The target is a DUF5655 domain-containing protein from Desulfobacterales.

Target sequence: MPLYEYIDQFQKALERLLDFGLTESFDFKQEIRPGKQAAINAEVFLINETILYIRAYITAKYKISLLSYAFQYQNKNGKLIFRYDNATHKPPLGFKEHKHLGNGEIIEASSPEPKHLIDEIIESFC

Starting minibinder sequence: MSALERYVREEIREILQLEGKKEVIRRVIELIKALKELPREEKEEIARLFERAVEEYRDDPDGREKLEAARDFYEIMVNMQ

The predicted pose of the binder on its target:
């Protein structure tokens, strides 16, 4: 899949929140970098007083892969609901890709497809 | 008219008084939470009641727009079950 197609799919998945009228504000930024790389940053304030933060650094040099990412969903006062990321953890987890839960627990989890991430957020509204 | 239909018609009346799409969606979220324990068949009847309401208000663009937002969001949430 070309890099621009992946970024477009990502943006369209996030835009479902806007299209359903679920956002207070929606900011999406992309930066194409040399060597088939890109950065995505998004900040989405939702009508249930939660915030979605997206950060991803993507390469398409061989195949689409997320070199680093954080998909963080929290309430407006900063309390985490969940976060998917692949940041190096100390102490080590035994796995690179993981999900932080709102209760502080960390589980092994790959990065969700953007549409499934958005579905998880919409489901949390109820 | 059933008790469920009477209840939903009152919710529709309230939705029509709201100022915009965001307030409509917030109201539908509370409706879904309140009716979480209903059997699937009754949740689907609610969707049909919203659909009928959209048609009933076809000549009221502002009201229709609010009811379409309510129907669309409600159907998404029911189908995620």
């Amino acid at each position: 899949m070309p890099l621009y197609e992946y970024i477009d799919q990502f943006q369209k998945a996030l835009e479902r929140l806007l299209d359903f009228g679920l956002t207070e504000s929606f900011d999406f930024k992309q930066e194409i970098r040399p060597g088939k790389q890109a950065a995505i940053n998004a900040e989405v304030f939702l009508i249930n007083e939660t915030i979605l933060y997206i950060r991803a650094y993507i390469t398409a040099k061989y195949k689409i892969s997320l070199l680093s990412y954080a998909f963080q969903y929290q309430n407006k006062n900063g309390k985490l609901i969940f976060r998917y990321d692949n940041a190096t953890h100390k102490p080590p987890l035994g796995f690179k890709e993981h999900k932080h839960l709102g209760n502080g627990e960390i589980i092994e989890a790959s990065s969700p497809e953007p549409k499934h991430l958005i579905d998880e957020i919409i489901e949390s509204f109820c | 008219m059933s008790a469920l239909e009477r209840y939903v018609r009152e919710e529709i009346r309230e939705i029509l008084q709201l100022e915009g799409k965001k307030e409509v969606i917030r109201r539908v979220i509370e409706l879904i939470k309140a009716l979480k324990e209903l059997p699937r068949e009754e949740k689907e009847e609610i969707a049909r009641l919203f659909e009928r309401a959209v048609e009933e208000y076809r000549d009221d663009p502002d009201g229709r727009e609010k009811l379409e937002a309510a129907r669309d969001f409600y159907e998404i949430m029911v189908n995620m079950q």

All structures and binding changes here come from computational modelling, and none has been measured.

Is a variant with Arg26Pro and Ile76Val worse at binding than the starting design, our first reference? On the binder's second helix, Arg26 forms a salt bridge with target Glu24, packs against Ile47 and hydrogen-bonds to its backbone. Ile76, on the fourth helix, touches target Phe20. Yes, predicted binding is worse, with no reliable placement on the target. Proline probably disrupts the helix, though valine may share the blame.

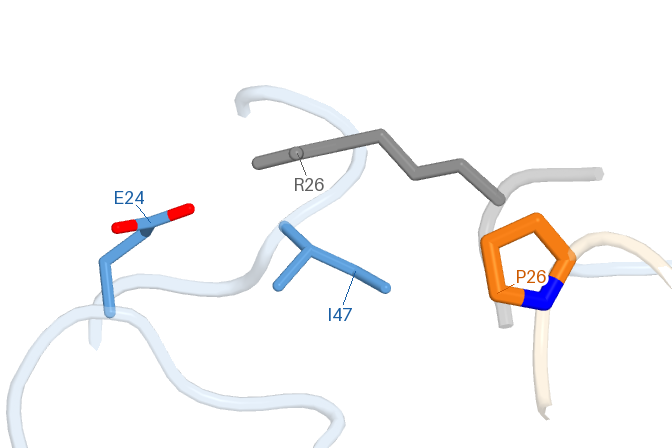
Arg26Pro beside target Glu24 and Ile47, with the old side chain gray, the new one orange and target residues blue. In every panel, a dashed line is a polar contact in that particular model; the text follows the consensus of the predictions, so the two can differ.

Does binding survive Lys22Tyr and Ile25Met intact? Both second-helix residues touch target Ile47, and Lys22 also pairs with Glu24 and hydrogen-bonds to the Thr23 backbone. No, it is predicted to weaken, and the complex becomes uncertain. Losing lysine's charge or isoleucine's branched shape could each be responsible.

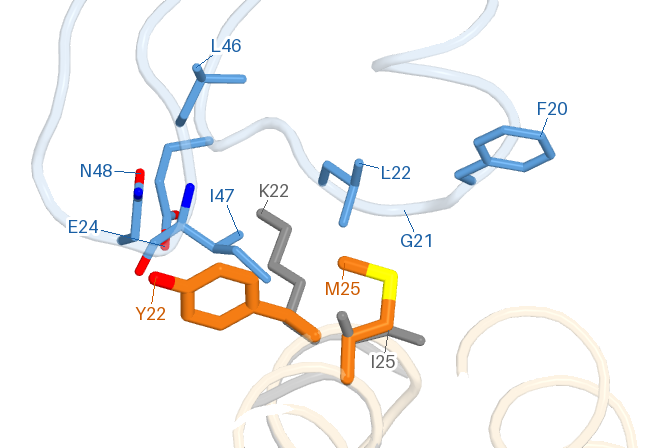
Lys22Tyr and Ile25Met laid onto the earlier pose, near target Gly21, Glu24 and Ile47.

Could Ile25Gln alone, changing that same contact with target Ile47, boost affinity? No, it likely reduces predicted binding, and the model finds no convincing arrangement. A polar amide is probably a poor partner for a hydrocarbon side chain.

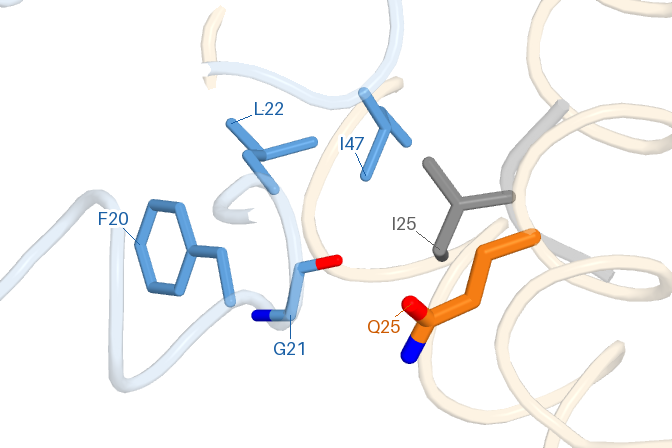
Ile25Gln with target Phe20, Gly21, Leu22 and Ile47.

How would Phe73Tyr change engagement with the target? This fourth-helix ring rests against target Leu22. It weakens modelled engagement and leaves the binder's position in doubt. Tyrosine adds only a hydroxyl, so this spot may lack either room for it or a hydrogen-bonding partner.

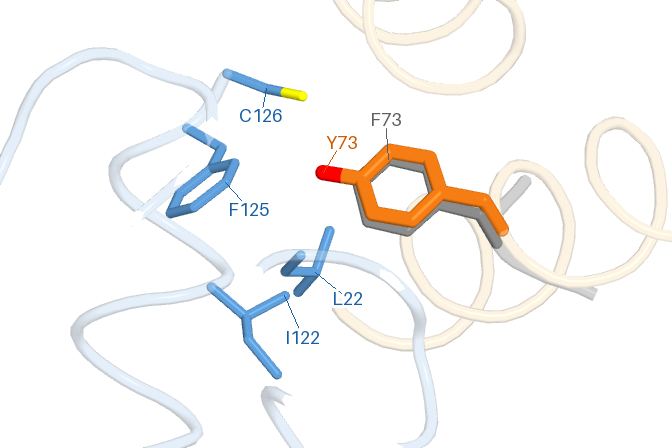
Phe73Tyr among target Leu22, Ile122, Phe125 and Cys126.

Is it true, as a colleague might suppose, that Ile29Met binds more poorly than the reference? Ile29, on the second helix, meets target Phe125 and Cys126. No, predicted binding is comparable. Methionine keeps those partners and also reaches Ile47 and Asn48, while binder Lys21 loses touch with target Asp19 and Gly21. The gains and losses may cancel, and the reference stays.

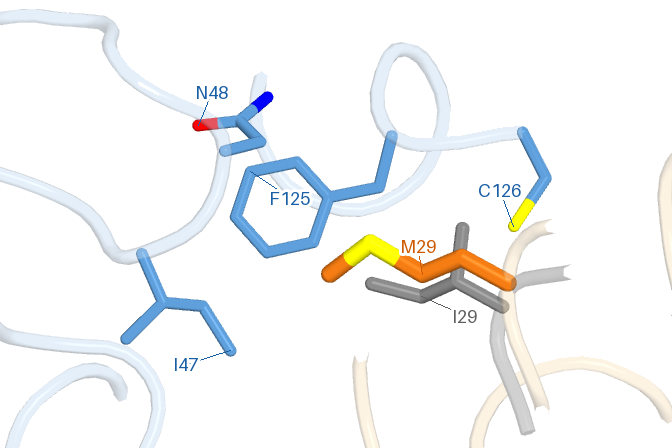
Ile29Met with target Ile47, Asn48, Phe125 and Cys126.

Is the Ile46Val variant a worse binder? Ile46 sits on the binder's third helix and has no lasting contact with the target. No, it is computed to be about equivalent. Valine makes no steady contact either, and such a small trim away from the interface seems tolerated. It is not carried forward.

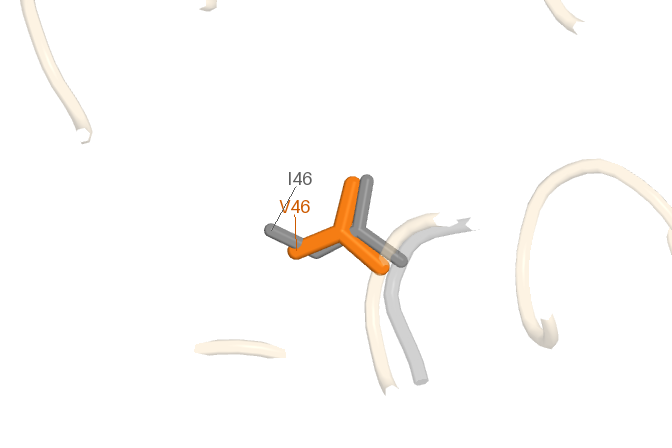
Ile46Val, with no target residue close enough to draw.

Does binding come through Ile25Arg intact, with a long, charged side chain replacing the one against target Ile47? No, the prediction weakens, and no dependable complex emerges. As with glutamine, a polar group probably sits badly on this nonpolar patch.

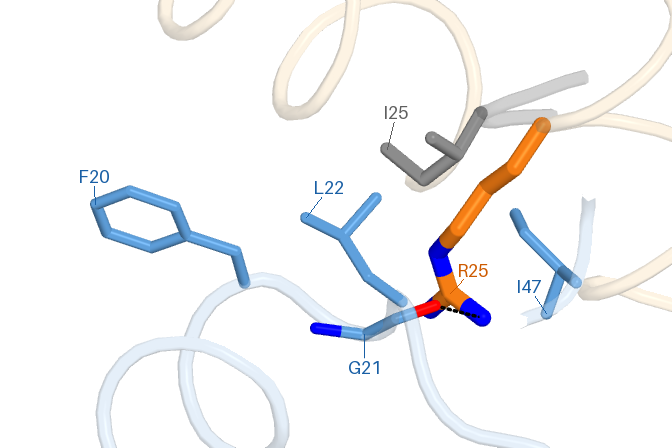
Ile25Arg near target Phe20, Gly21, Leu22 and Ile47.

Could Lys22Ser with Arg26Tyr raise affinity? Both original binder residues form salt bridges with target Glu24 and lean on Ile47. No, predicted binding falls, and the docking is unresolved. Removing both positive charges leaves Glu24 without these partners, a plausible cost, but the effect of tyrosine cannot be separated from that of serine.

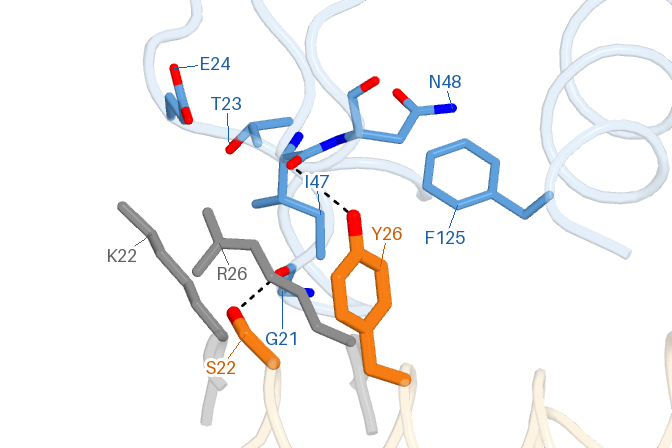
Lys22Ser and Arg26Tyr with target Thr23, Glu24, Ile47 and Asn48.

What would Ile76Lys do to engagement, given that binder Ile76 lies against target Phe20? It strengthens predicted engagement, and this variant becomes the reference. Lysine still touches Phe20 and adds a hydrogen bond to the Asp19 backbone, although binder Lys22 loses its bond to target Thr23. Lysine probably suits this spot because its carbon chain can cover the ring while its charged tip reaches polar groups beyond.

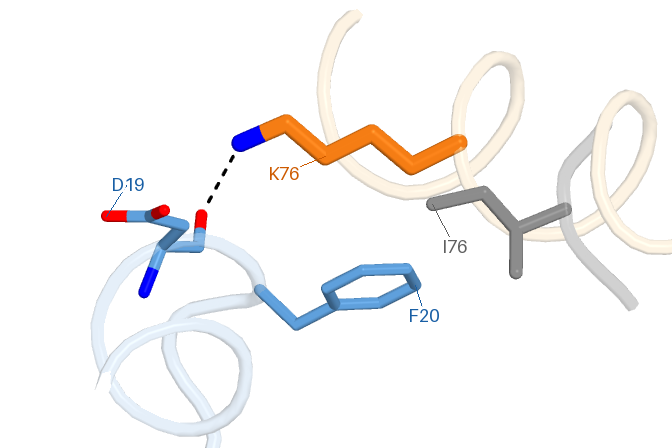
Ile76Lys beside target Asp19 and Phe20.

Would a colleague be justified in expecting poorer binding from Lys33Leu with Lys76Glu? Lys33, on the second helix, touches target Cys126, and Lys76 has its new contacts with Asp19 and Phe20. Yes, modelled binding is poorer. Leucine keeps the Cys126 contact. Glutamate stays on Phe20 and forms a salt bridge with target Arg16, but loses the Asp19 bond and comes close to the negatively charged Asp119. Repulsion may outweigh the new bridge, though leucine could also contribute.

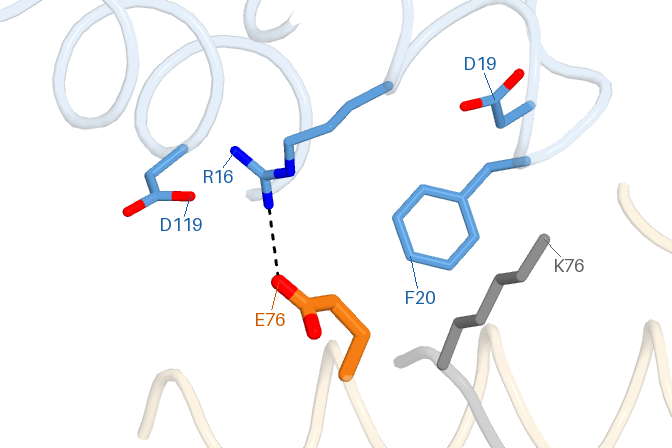
Lys76Glu with target Arg16, Asp19, Phe20 and Asp119.

Is Ile29His worse at binding than the reference, where binder Ile29 presses on target Phe125? Yes, it is predicted to be far worse, with no trustworthy bound structure. Since methionine was tolerated, the position seems to accept some reshaping of a nonpolar chain, but not a rigid, polar ring.

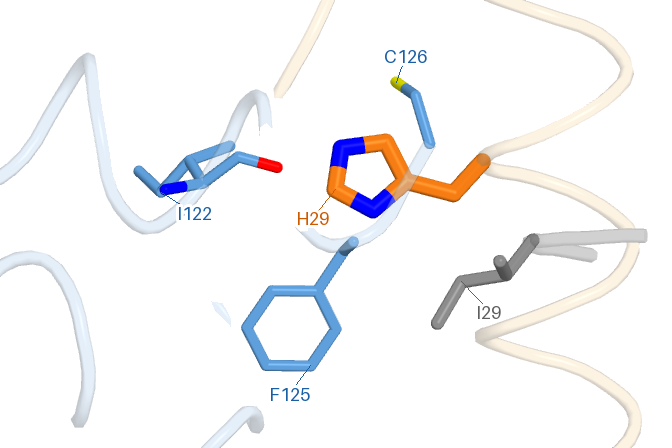
Ile29His near target Ile122, Phe125 and Cys126.

Is binding preserved with Ile25Leu and Ile32Val? In the reference, Ile25 touches target Gly21 and Ile47, and Ile32, farther along the same helix, touches Cys126. No, computed binding weakens. Both replacements keep those partners. Binder Lys22 regains its Thr23 bond but loses packing against Glu24, while Phe73 and Lys76 pick up target Phe125 and Ile122, respectively. These contacts do not explain the decline, and neither substitution can be singled out.

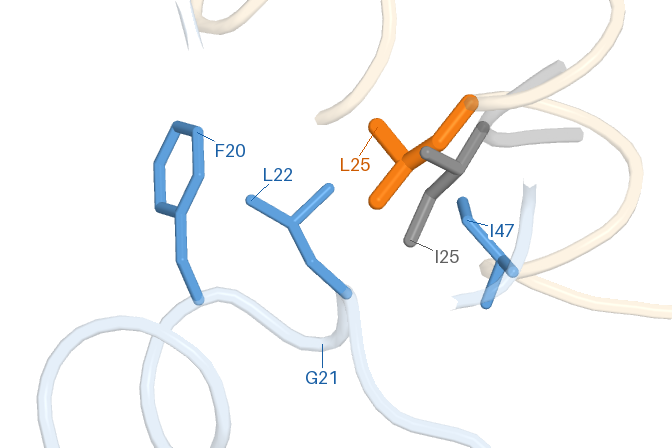
Ile25Leu with target Phe20, Gly21, Leu22 and Ile47.

Might Phe73Trp boost affinity? Binder Phe73 now contacts target Phe20 as well as Leu22. No, it greatly reduces predicted binding, and the model cannot settle on a placement. The larger double ring probably overfills a space that fits phenylalanine.

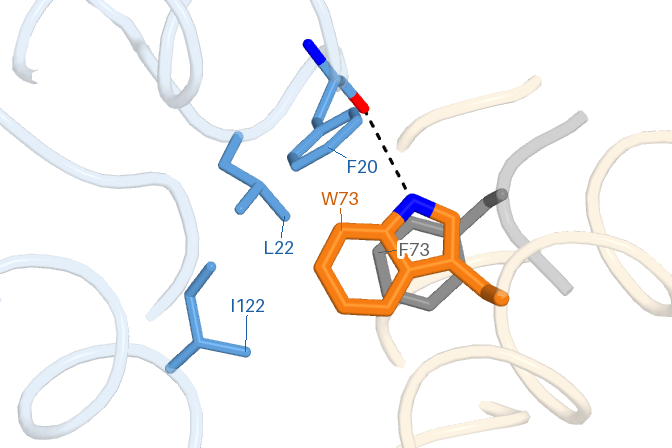
Phe73Trp against target Phe20, Leu22 and Ile122.

How does Met77Tyr alter engagement? On the fourth helix, Met77 touches target Phe20, Ile122 and Cys126. It strengthens engagement in the model, so this variant, which retains Lys76, is the new reference. Of those partners tyrosine keeps only Cys126, while binder Lys76 gains contact with Ile122. A rigid ring may sit better against the cysteine, but the contacts alone do not account for the improvement.

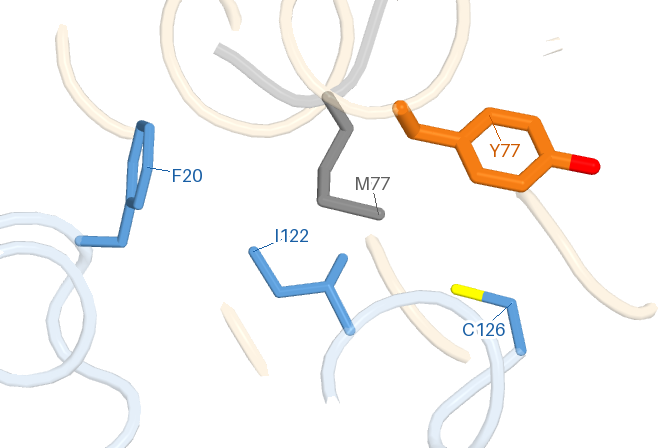
Met77Tyr with target Phe20, Ile122 and Cys126.

Is it true that Ile32Met, changing a binder residue that rests on target Cys126, binds more poorly? Yes, predicted binding is far poorer, and the bound arrangement is doubtful. Methionine is also nonpolar, so shape is the likely issue: its longer, unbranched chain may not fit where isoleucine does.

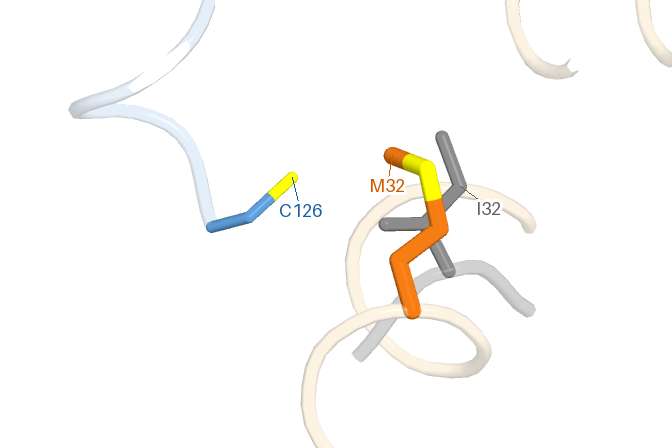
Ile32Met beside target Cys126.

Is a variant with Lys36Met and Phe73Leu a weaker binder? Lys36, in a binder loop, only grazes target Cys126, whereas Phe73 now meets Phe20, Leu22 and Ile122. Yes, it is predicted to be much weaker, without a credible complex. Losing the well-packed ring is the likelier cause, although the pair does not isolate it.

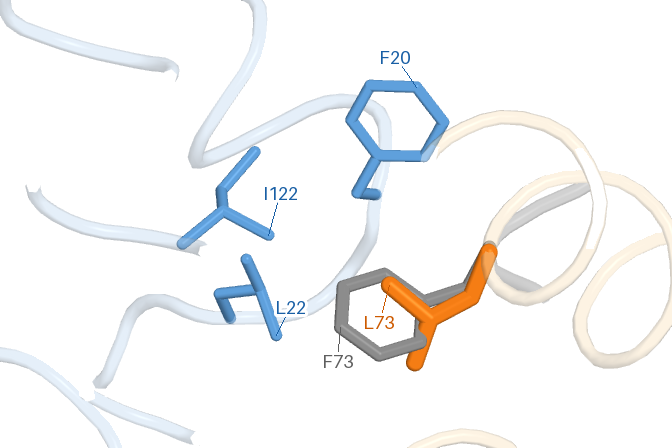
Phe73Leu with target Phe20, Leu22 and Ile122.

Does binding withstand Phe73Met alone, which puts a flexible chain in place of the ring facing target Phe20, Leu22 and Ile122? No, modelled binding drops sharply, and the binder has no clear position. Together with the tyrosine and tryptophan results, this suggests that the site needs phenylalanine's particular size and flat, nonpolar shape.

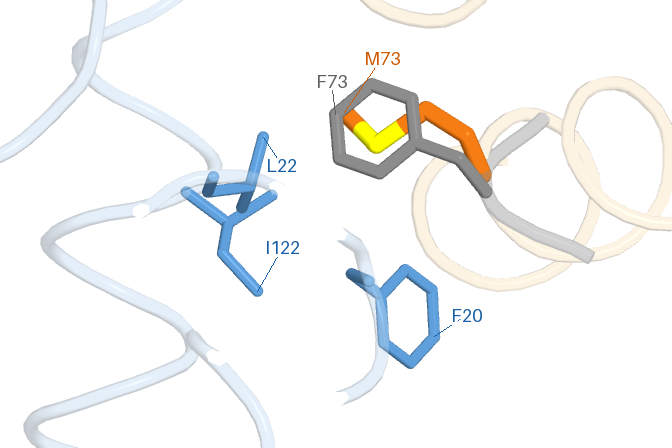
Phe73Met facing target Phe20, Leu22 and Ile122.

Could Met80Phe increase affinity? Near the end of the fourth helix, Met80 lies against target Asp119, Ile122 and Glu123. No, predicted binding falls steeply. Phenylalanine keeps these contacts and adds Phe20. Binder Ile25 gains target Gly21, and Arg26 and Lys76 regain their backbone hydrogen bonds, but Lys21 loses Asp19 and Gly21, and Phe73 loses Ile122. The stiff ring may shift the binder, though the contacts give no clear explanation for so large a loss.

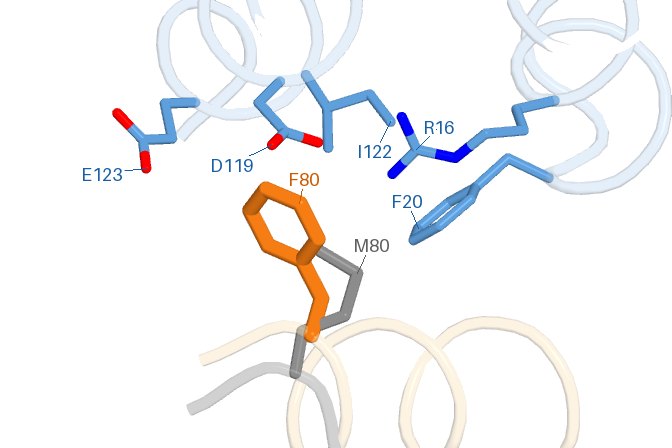
Met80Phe, with the old binder laid onto the new pose, near target Phe20, Asp119, Ile122 and Glu123.

How would Arg26Phe with Arg40Lys change engagement? Binder Arg26 forms a salt bridge with target Glu24 and touches Ile47, while Arg40, on the third helix, makes no steady contact. The pair greatly strengthens predicted engagement and becomes the reference. Phe26 gives up the bridge and lies against Ile47 and Asn48, and Lys40 stays off the target. Binder Tyr77 gains a hydrogen bond to Glu123, Ile25 gains Gly21 and Lys76 packs against Asp19, while Lys21 and Phe73 lose the same contacts as with Met80Phe.

The ring covering target Ile47 is the likelier source of the gain, though it is never tried alone. The earlier tyrosine variant may have fared differently because of its hydroxyl, or because it also lacked Lys22, which here still pairs with Glu24.

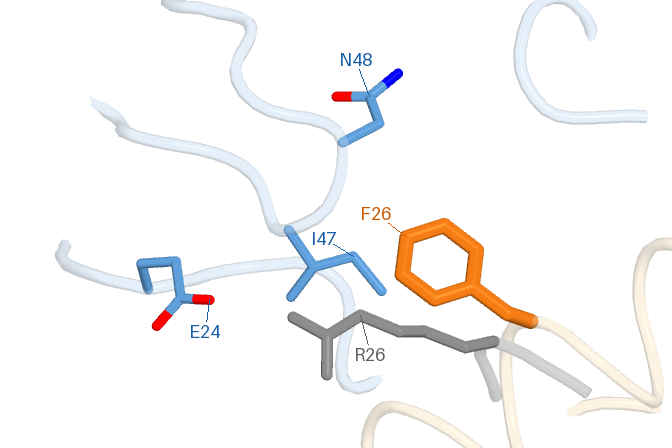
Arg26Phe with target Glu24, Ile47 and Asn48.

The best design overall carries Arg26Phe, Arg40Lys, Ile76Lys and Met77Tyr. It is predicted to bind far better than the start, and its interface is modelled with confidence.

Final sequence: MSALERYVREEIREILQLEGKKEVIFRVIELIKALKELPKEEKEEIARLFERAVEEYRDDPDGREKLEAARDFYEKYVNMQ

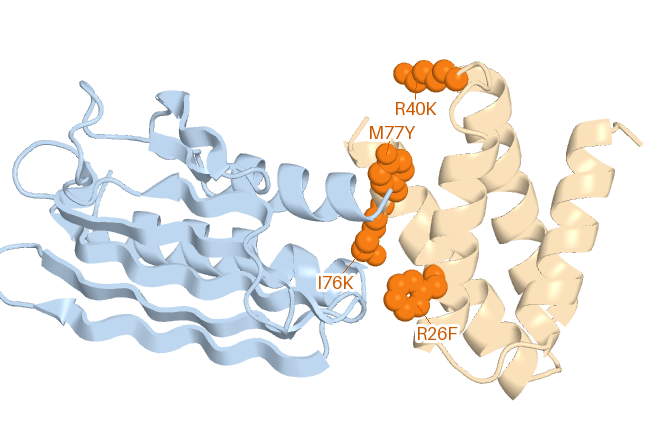
The whole final complex, with the target pale blue, the binder pale orange and the side chains that differ from the start as orange spheres.

The predictions favor a binder whose second and fourth helices fit closely over the target's nonpolar residues. On the second helix, that means Ile25 by target Gly21, Phe26 over Ile47 and Asn48, isoleucine or methionine at 29 against Phe125, and Ile32 against Cys126. On the fourth, it means Phe73 against Phe20 and Leu22, Tyr77 by Cys126 and Glu123, and a flexible Met80 across Asp119, Ile122 and Glu123. Lysines appear to suit the acidic edges, with Lys22 paired to target Glu24 and Lys76 lying over Phe20 beside Asp19.

The predictions argue against polar side chains at binder positions 25 and 29, methionine at 32, phenylalanine at 80 and every replacement tried for Phe73. Less certainly, because they come only in pairs, proline at 26, a negative charge at 76 and the loss of Lys22 are also best avoided. Shape seems to matter more than added contacts, since even a change from one nonpolar side chain to another can sharply lower predicted binding.